The starting design was an 85-residue helical minibinder, set against an HPt (histidine-containing phosphotransfer) domain-containing protein from Thiohalophilus.

Target: MAENSSSTDNRALLDKDQALEQAGGSESLARELFGMLLDDLPVLRQQLQQAIADDRADAMWDHAHKLYGSTVYCGVPALREAARAMEECIKQQNKAELTACFAQLAAEIERLLEQGPQLTEQLRRDE

Starting design: HEREERERRRERRERLRRLLRQIERLLDRHEEEAREALREAERERGNSPEAERYIRDYFSEHYDFNKRLQRLYRRVQRELEELEQ

In silico complex, binder last:
């Protein structure tokens, strides 16, 4: 299991309907919340990575759970599922899988960050 | 042109004020939802481990979302203050 090729389940990077619903129907608010998520993800990723490197079980859970919680309300189903899977890896105390789970989560974070500007524009309706 | 700049500044202030109101409404809605979730858990607390788990998960995720809304609110307030309306 060397690369990030196998877990593509075709979940959307952004679910516009969910993002708008969580933002009370406001496109401008949904865009701002999505932008804040993009701003926060590098730090959340680093904190989890550091906790894994330090083998701090409680910190791993805290950071992974916070990351998962931040994805639930922003309409990002692919990232949300990767964060949920990471939580499951940590909960099962499966150290052999921690690196692979984190690699999948990091790949989804990078995919979202790379497409962030384009996805932010999708939250703008053509009215 | 100076007239066009004033109009753009006015429109930006109006958009920021609208955004502040939208954030306030969403915070109010989430507060109401949290109170309802707590009432529901109280009705089921003694007999339902599922209710306790639901409440714990709900408040954890809901708390993070509200903190993000509050951060955004403060940022928009600062931007509006810089326009000195």

Nothing was measured in a lab: every structure and every outcome described here was computed.

Two binder helices met the target. On the first, Leu19, Ile23 and Leu26 gathered around target Leu29, while Gln22 hydrogen-bonded to target Ser26 and Ser28. On the second, Phe65, Leu69 and Leu72 covered target Leu33, Met36 and Tyr73, and Arg68 and Arg71 formed salt bridges with target Asp40. Each new design was compared with the parent, the best design up to that point.

The first design combined Leu26→Phe, Leu72→Arg and Arg75→Ala, and was predicted to diminish binding. No reliable pose emerged. In the parent, Leu26 lay against target Ala23 and Leu29, Leu72 lay against target Glu32 and Met36, and Arg75 only grazed the surface. A bulkier ring or a charge at these packed positions may have fitted poorly.

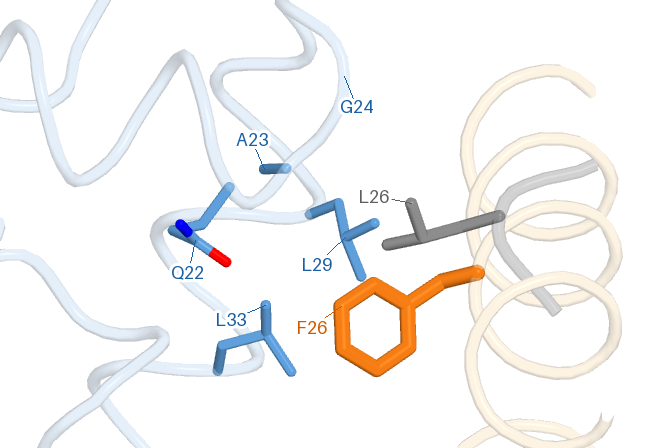
Leu26→Phe near target Ala23 and Leu29, with the old side chain gray, the new one orange and target residues blue. Dashes in these pictures mark polar contacts in a single prediction; the text counts only contacts that most of the models share.

Glu61→Ala with Asp64→Thr was predicted to stabilize the complex. Both acidic residues had made only marginal contact, whereas Ala61 packed against target Val72 and Thr64 against target Gly69 and Ser70. Carboxylates are costly to strip of water, so smaller, uncharged side chains probably let the helix settle onto this uncharged patch. The pair was carried forward.

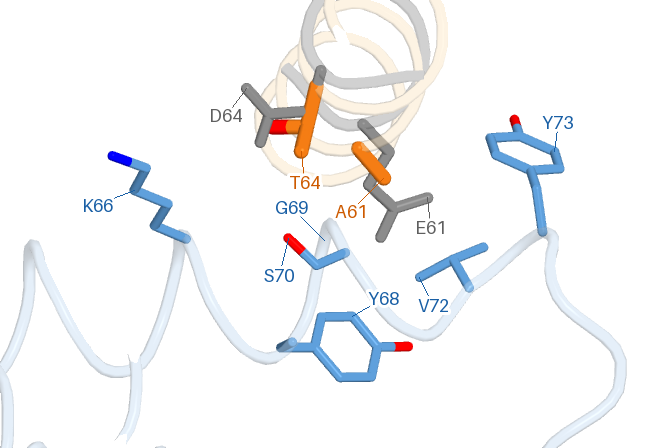
Glu61→Ala and Asp64→Thr beside target Gly69, Ser70 and Val72.

Arg29→Lys and Leu72→Val together were predicted to be harmless, though no improvement. Val72 preserved the packing on target Glu32 and Met36 and added target Leu29, suggesting that a smaller branched hydrocarbon could serve here. Lys29 gave up the arginine's faint contacts, and binder Gln22 and Ser60 each lost a hydrogen bond. The parent was retained.

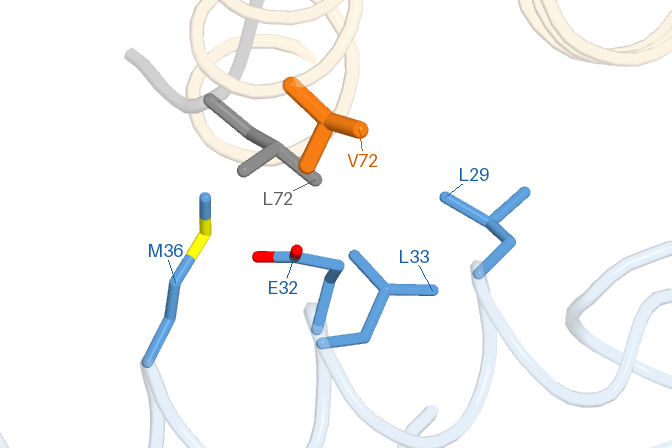
Leu72→Val among target Leu29, Glu32, Leu33 and Met36.

The combination of Arg68→His, Arg71→Met and Arg75→Met was predicted to destabilize the complex severely, leaving no dependable pose. The parent's Arg68 had packed along target Leu33, Met36, Leu37 and Ser70, hydrogen-bonded to that serine's backbone, and shared target Asp40 with Arg71. Removing both partners of the aspartate probably cost more than replacing the peripheral Arg75.

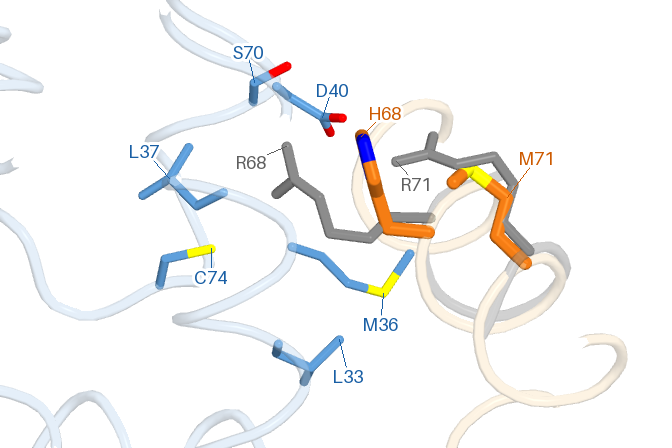
Arg68→His and Arg71→Met, laid onto the parent's pose, near target Met36 and Asp40.

Arg68→Asn with Leu72→Ala was predicted to be very harmful. Asn68 touched only target Met36, with neither the salt bridge nor the backbone hydrogen bond, and Ala72 merely brushed the surface that leucine had covered. Both side chains appeared too short to replace what had been removed.

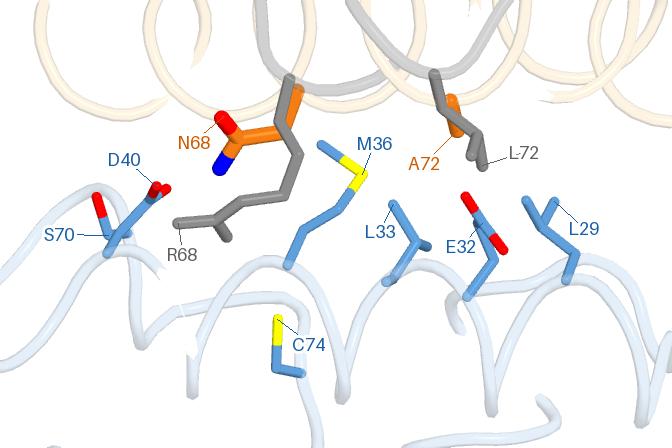
Arg68→Asn and Leu72→Ala facing target Leu33, Met36 and Asp40.

Arg29→Pro and Leu72→Met were predicted to diminish binding sharply. The binder could no longer be placed with confidence. Arg29 had scarcely reached the target, but proline lacks a backbone NH and tends to break helices, so it may have distorted the first helix. This pairing therefore said little about methionine at 72.

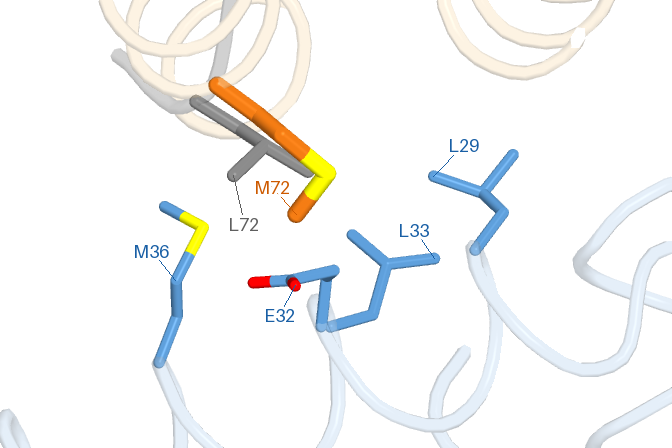
Leu72→Met beside target Glu32 and Met36.

For His62→Phe with Leu72→Tyr, the prediction was a strongly destabilized complex. Its pose was uncertain. His62 had only skimmed target Tyr73, whereas Leu72 had fitted against target Glu32 and Met36, where a large, rigid ring may have lacked room.

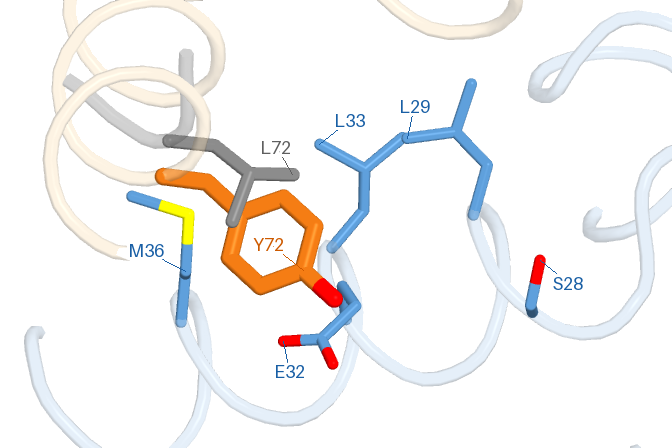
Leu72→Tyr, laid onto the parent's pose, near target Glu32 and Met36.

A design carrying Arg29→Lys, Tyr58→Leu and Arg68→Lys was predicted to be harmful. Lys29 stayed peripheral, and Leu58 lost the tyrosine's light touch on target Tyr73. Lys68 packed on target Met36 but formed neither the salt bridge nor the backbone hydrogen bond. Charge alone seemed insufficient: arginine reaches farther, and its flat guanidinium group can donate hydrogen bonds in several directions.

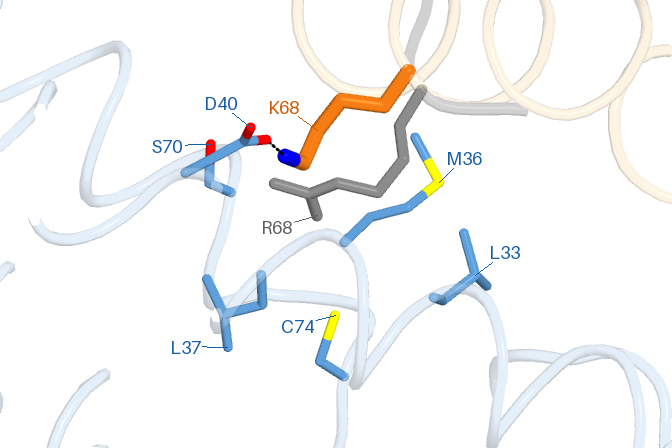
Arg68→Lys near target Met36, Asp40 and Ser70.

Arg29→Leu with Arg68→Val was predicted to destabilize the complex. Leu29 of the binder found no lasting contact, and Val68 retained only the packing on target Met36. A new salt bridge from binder Arg75 to target Asp39 apparently could not make up for the lost polar contacts.

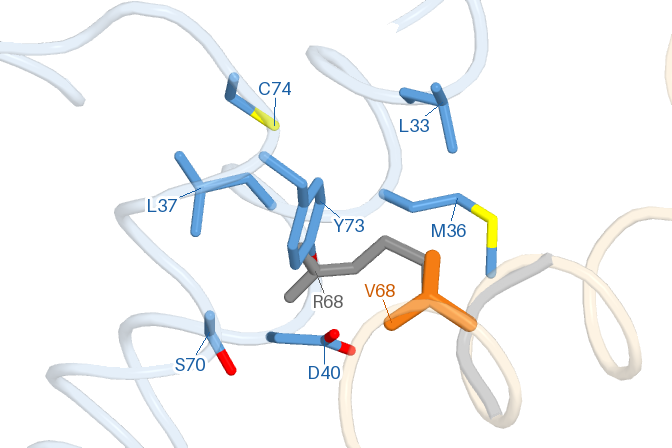
Arg68→Val near target Leu33, Met36 and Asp40.

Thr64→Ser and Arg68→His were predicted to diminish binding greatly. Without threonine's methyl group, Ser64 only grazed target His65 and Gly69. His68, like asparagine, lysine and valine before it, held on to target Met36 alone. The pattern suggested that arginine's combination of length and polar tip mattered, although no design changed it in isolation.

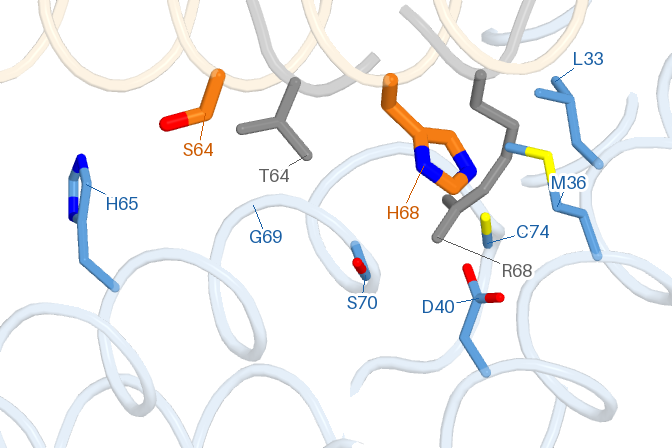
Thr64→Ser and Arg68→His near target Met36, Asp40, Gly69 and Ser70.

Leu69→Ile together with Arg71→Thr was predicted to be highly harmful. Ile69, which branches closer to the backbone than leucine, largely lost contact with target Leu33. Thr71 still packed on target Met36 but had no charge to offer target Asp40. Binder Ile23 also came away from target Leu29, so the disturbance reached the other helix.

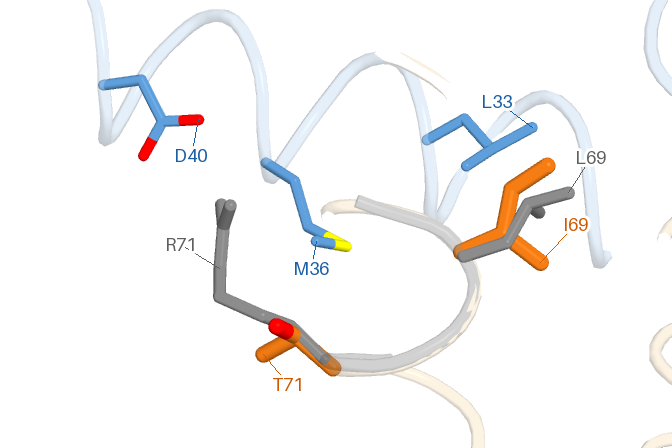
Leu69→Ile and Arg71→Thr opposite target Leu33, Met36 and Asp40.

With Arg29→Gly, Tyr58→Leu and Leu69→Asn, the complex was predicted to be heavily destabilized. No trustworthy pose was found. Positions 29 and 58 had contributed little contact, but Leu69 had rested on target Leu33, an unfavorable neighbor for a polar amide. Glycine may also have loosened the first helix.

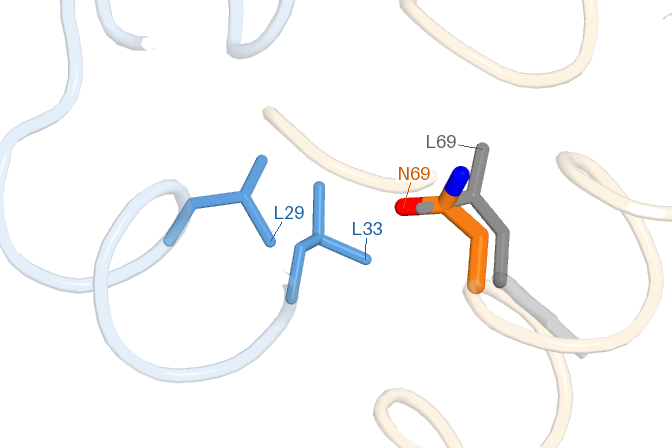
Leu69→Asn near target Leu29 and Leu33.

Leu26→Phe with Arg29→Ser was predicted to diminish binding drastically. As in the first design, phenylalanine at 26 coincided with the loss of a well-defined pose. Crowding against target Ala23 and Leu29 was a plausible cause, though the serine could also have contributed.

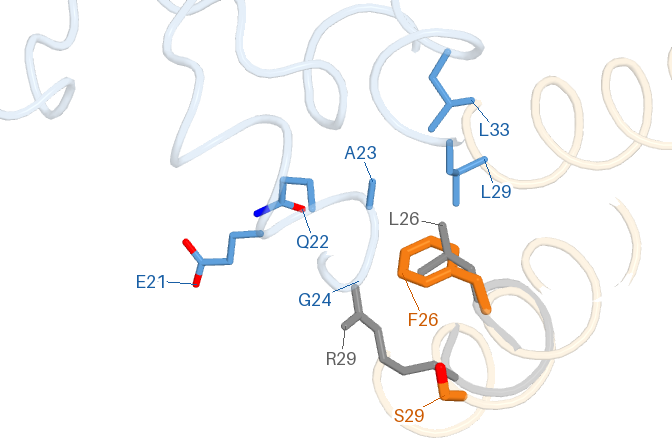
Leu26→Phe and Arg29→Ser near target Glu21, Ala23, Gly24 and Leu29.

Gln22→Asp and His62→Leu were predicted to boost binding. Asp22 gave up the hydrogen bond to target Ser28 but kept the one to target Ser26 and packed against that residue; a short carboxylate is a good acceptor for serine. Leu62 turned a glancing contact with target Tyr73 into hydrophobic packing, while binder His30 withdrew from the same ring. Either mutation could have supplied the gain, and both entered the parent.

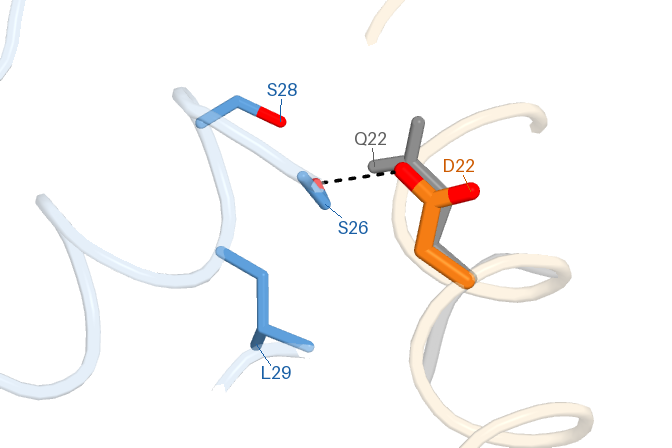
Gln22→Asp beside target Ser26, Ser28 and Leu29.

Phe65→Tyr, Arg68→Lys and Leu72→Gln were predicted to be severely harmful as a set. The model offered no convincing pose. Phe65 had packed on target Leu33 and Tyr73, Leu72 on target Glu32 and Met36, and Arg68 had bonded to target Asp40 and the backbone of target Leu33. Adding polar groups to the hydrophobic contacts while replacing the arginine probably undermined the center of the interface.

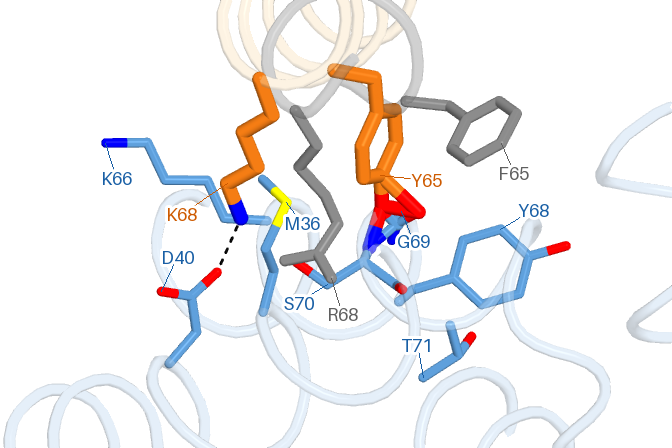
Phe65→Tyr and Arg68→Lys near target Met36, Asp40, Gly69 and Ser70.

His30→Lys, Glu32→Ala and Asn66→Met were predicted to be helpful. None of these binder positions had steady contact with the target in the parent, and afterward only Lys30 brushed target Tyr73. Binder Leu26 regained packing on target Leu29 and Ser60 on target His65, while Leu62 lost its packing on target Tyr73. The contacts did not clearly explain the gain, although alanine and methionine favor helices and may have steadied the fold. This design became the parent.

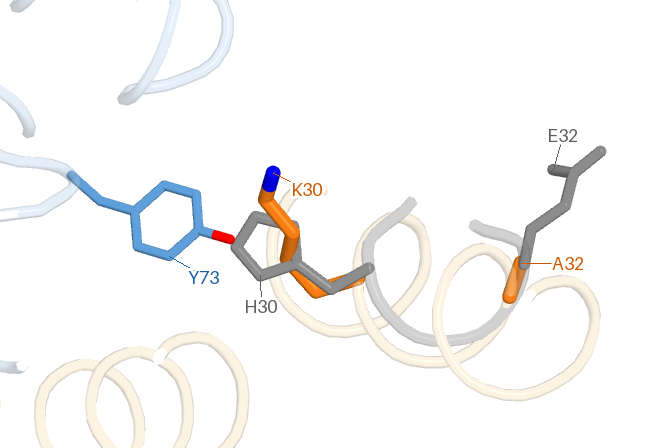
His30→Lys and Glu32→Ala, shown with target Tyr73.

Leu19→Met with Arg29→Lys was predicted to leave binding essentially unchanged. Met19 stayed on target Glu32 but exchanged target Leu29 for Ser28, and Lys29 made no persistent contact. This edge of the interface seemed to accept a more flexible hydrophobic residue without benefit, and neither mutation was kept.

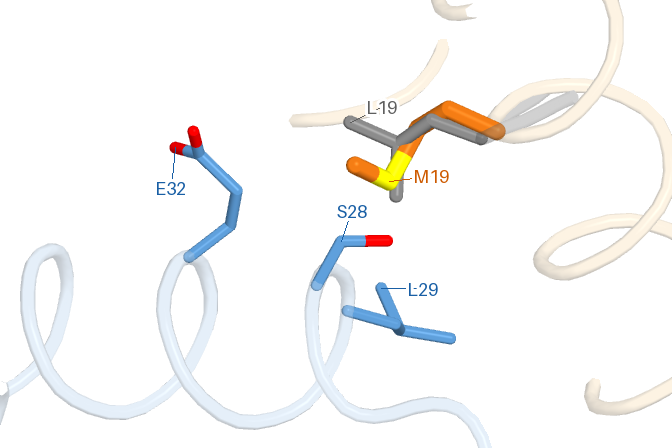
Leu19→Met near target Ser28, Leu29 and Glu32.

The best design overall carried Gln22→Asp, His30→Lys, Glu32→Ala, Glu61→Ala, His62→Leu, Asp64→Thr and Asn66→Met. It was predicted to bind far better than the starting design, with a confidently modelled interface that also included a salt bridge from binder Arg75 to target Glu32.

Final design: HEREERERRRERRERLRRLLRDIERLLDRKEAEAREALREAERERGNSPEAERYIRDYFSALYTFMKRLQRLYRRVQRELEELEQ

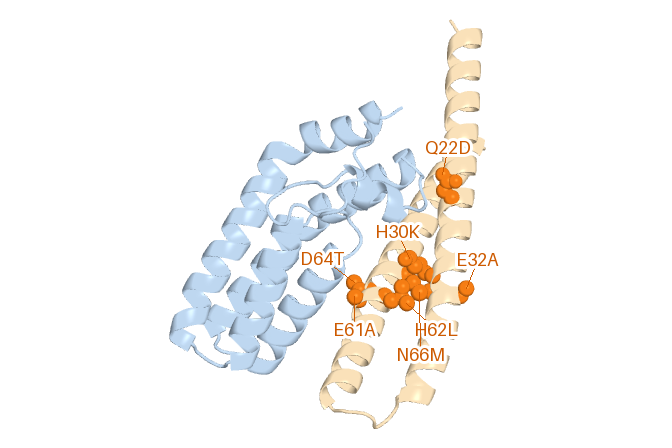
The final complex, with the target pale blue, the binder pale orange and side chains that differ from the start as orange spheres.

Taken together, the predictions favored a hydrophobic core of binder Leu19, Ile23, Leu26, Phe65, Leu69 and Leu72 over target Leu29, Leu33, Met36 and Tyr73, with methionine tolerated at 19 and valine at 72. They favored arginines at binder positions 68 and 71 for target Asp40, small uncharged residues at 61 and 64 facing target Val72 and Gly69, and a hydrogen-bond acceptor at 22 for target Ser26.

The predictions argued against replacing either arginine, even with lysine at 68, and against aromatic rings at 26 or 72, polar groups in the core, and proline or glycine within the first helix. Because mutations always came in groups, these preferences remained inferences. The predicted gains came from adjusting the edges of the interface and nearby positions while leaving its core intact.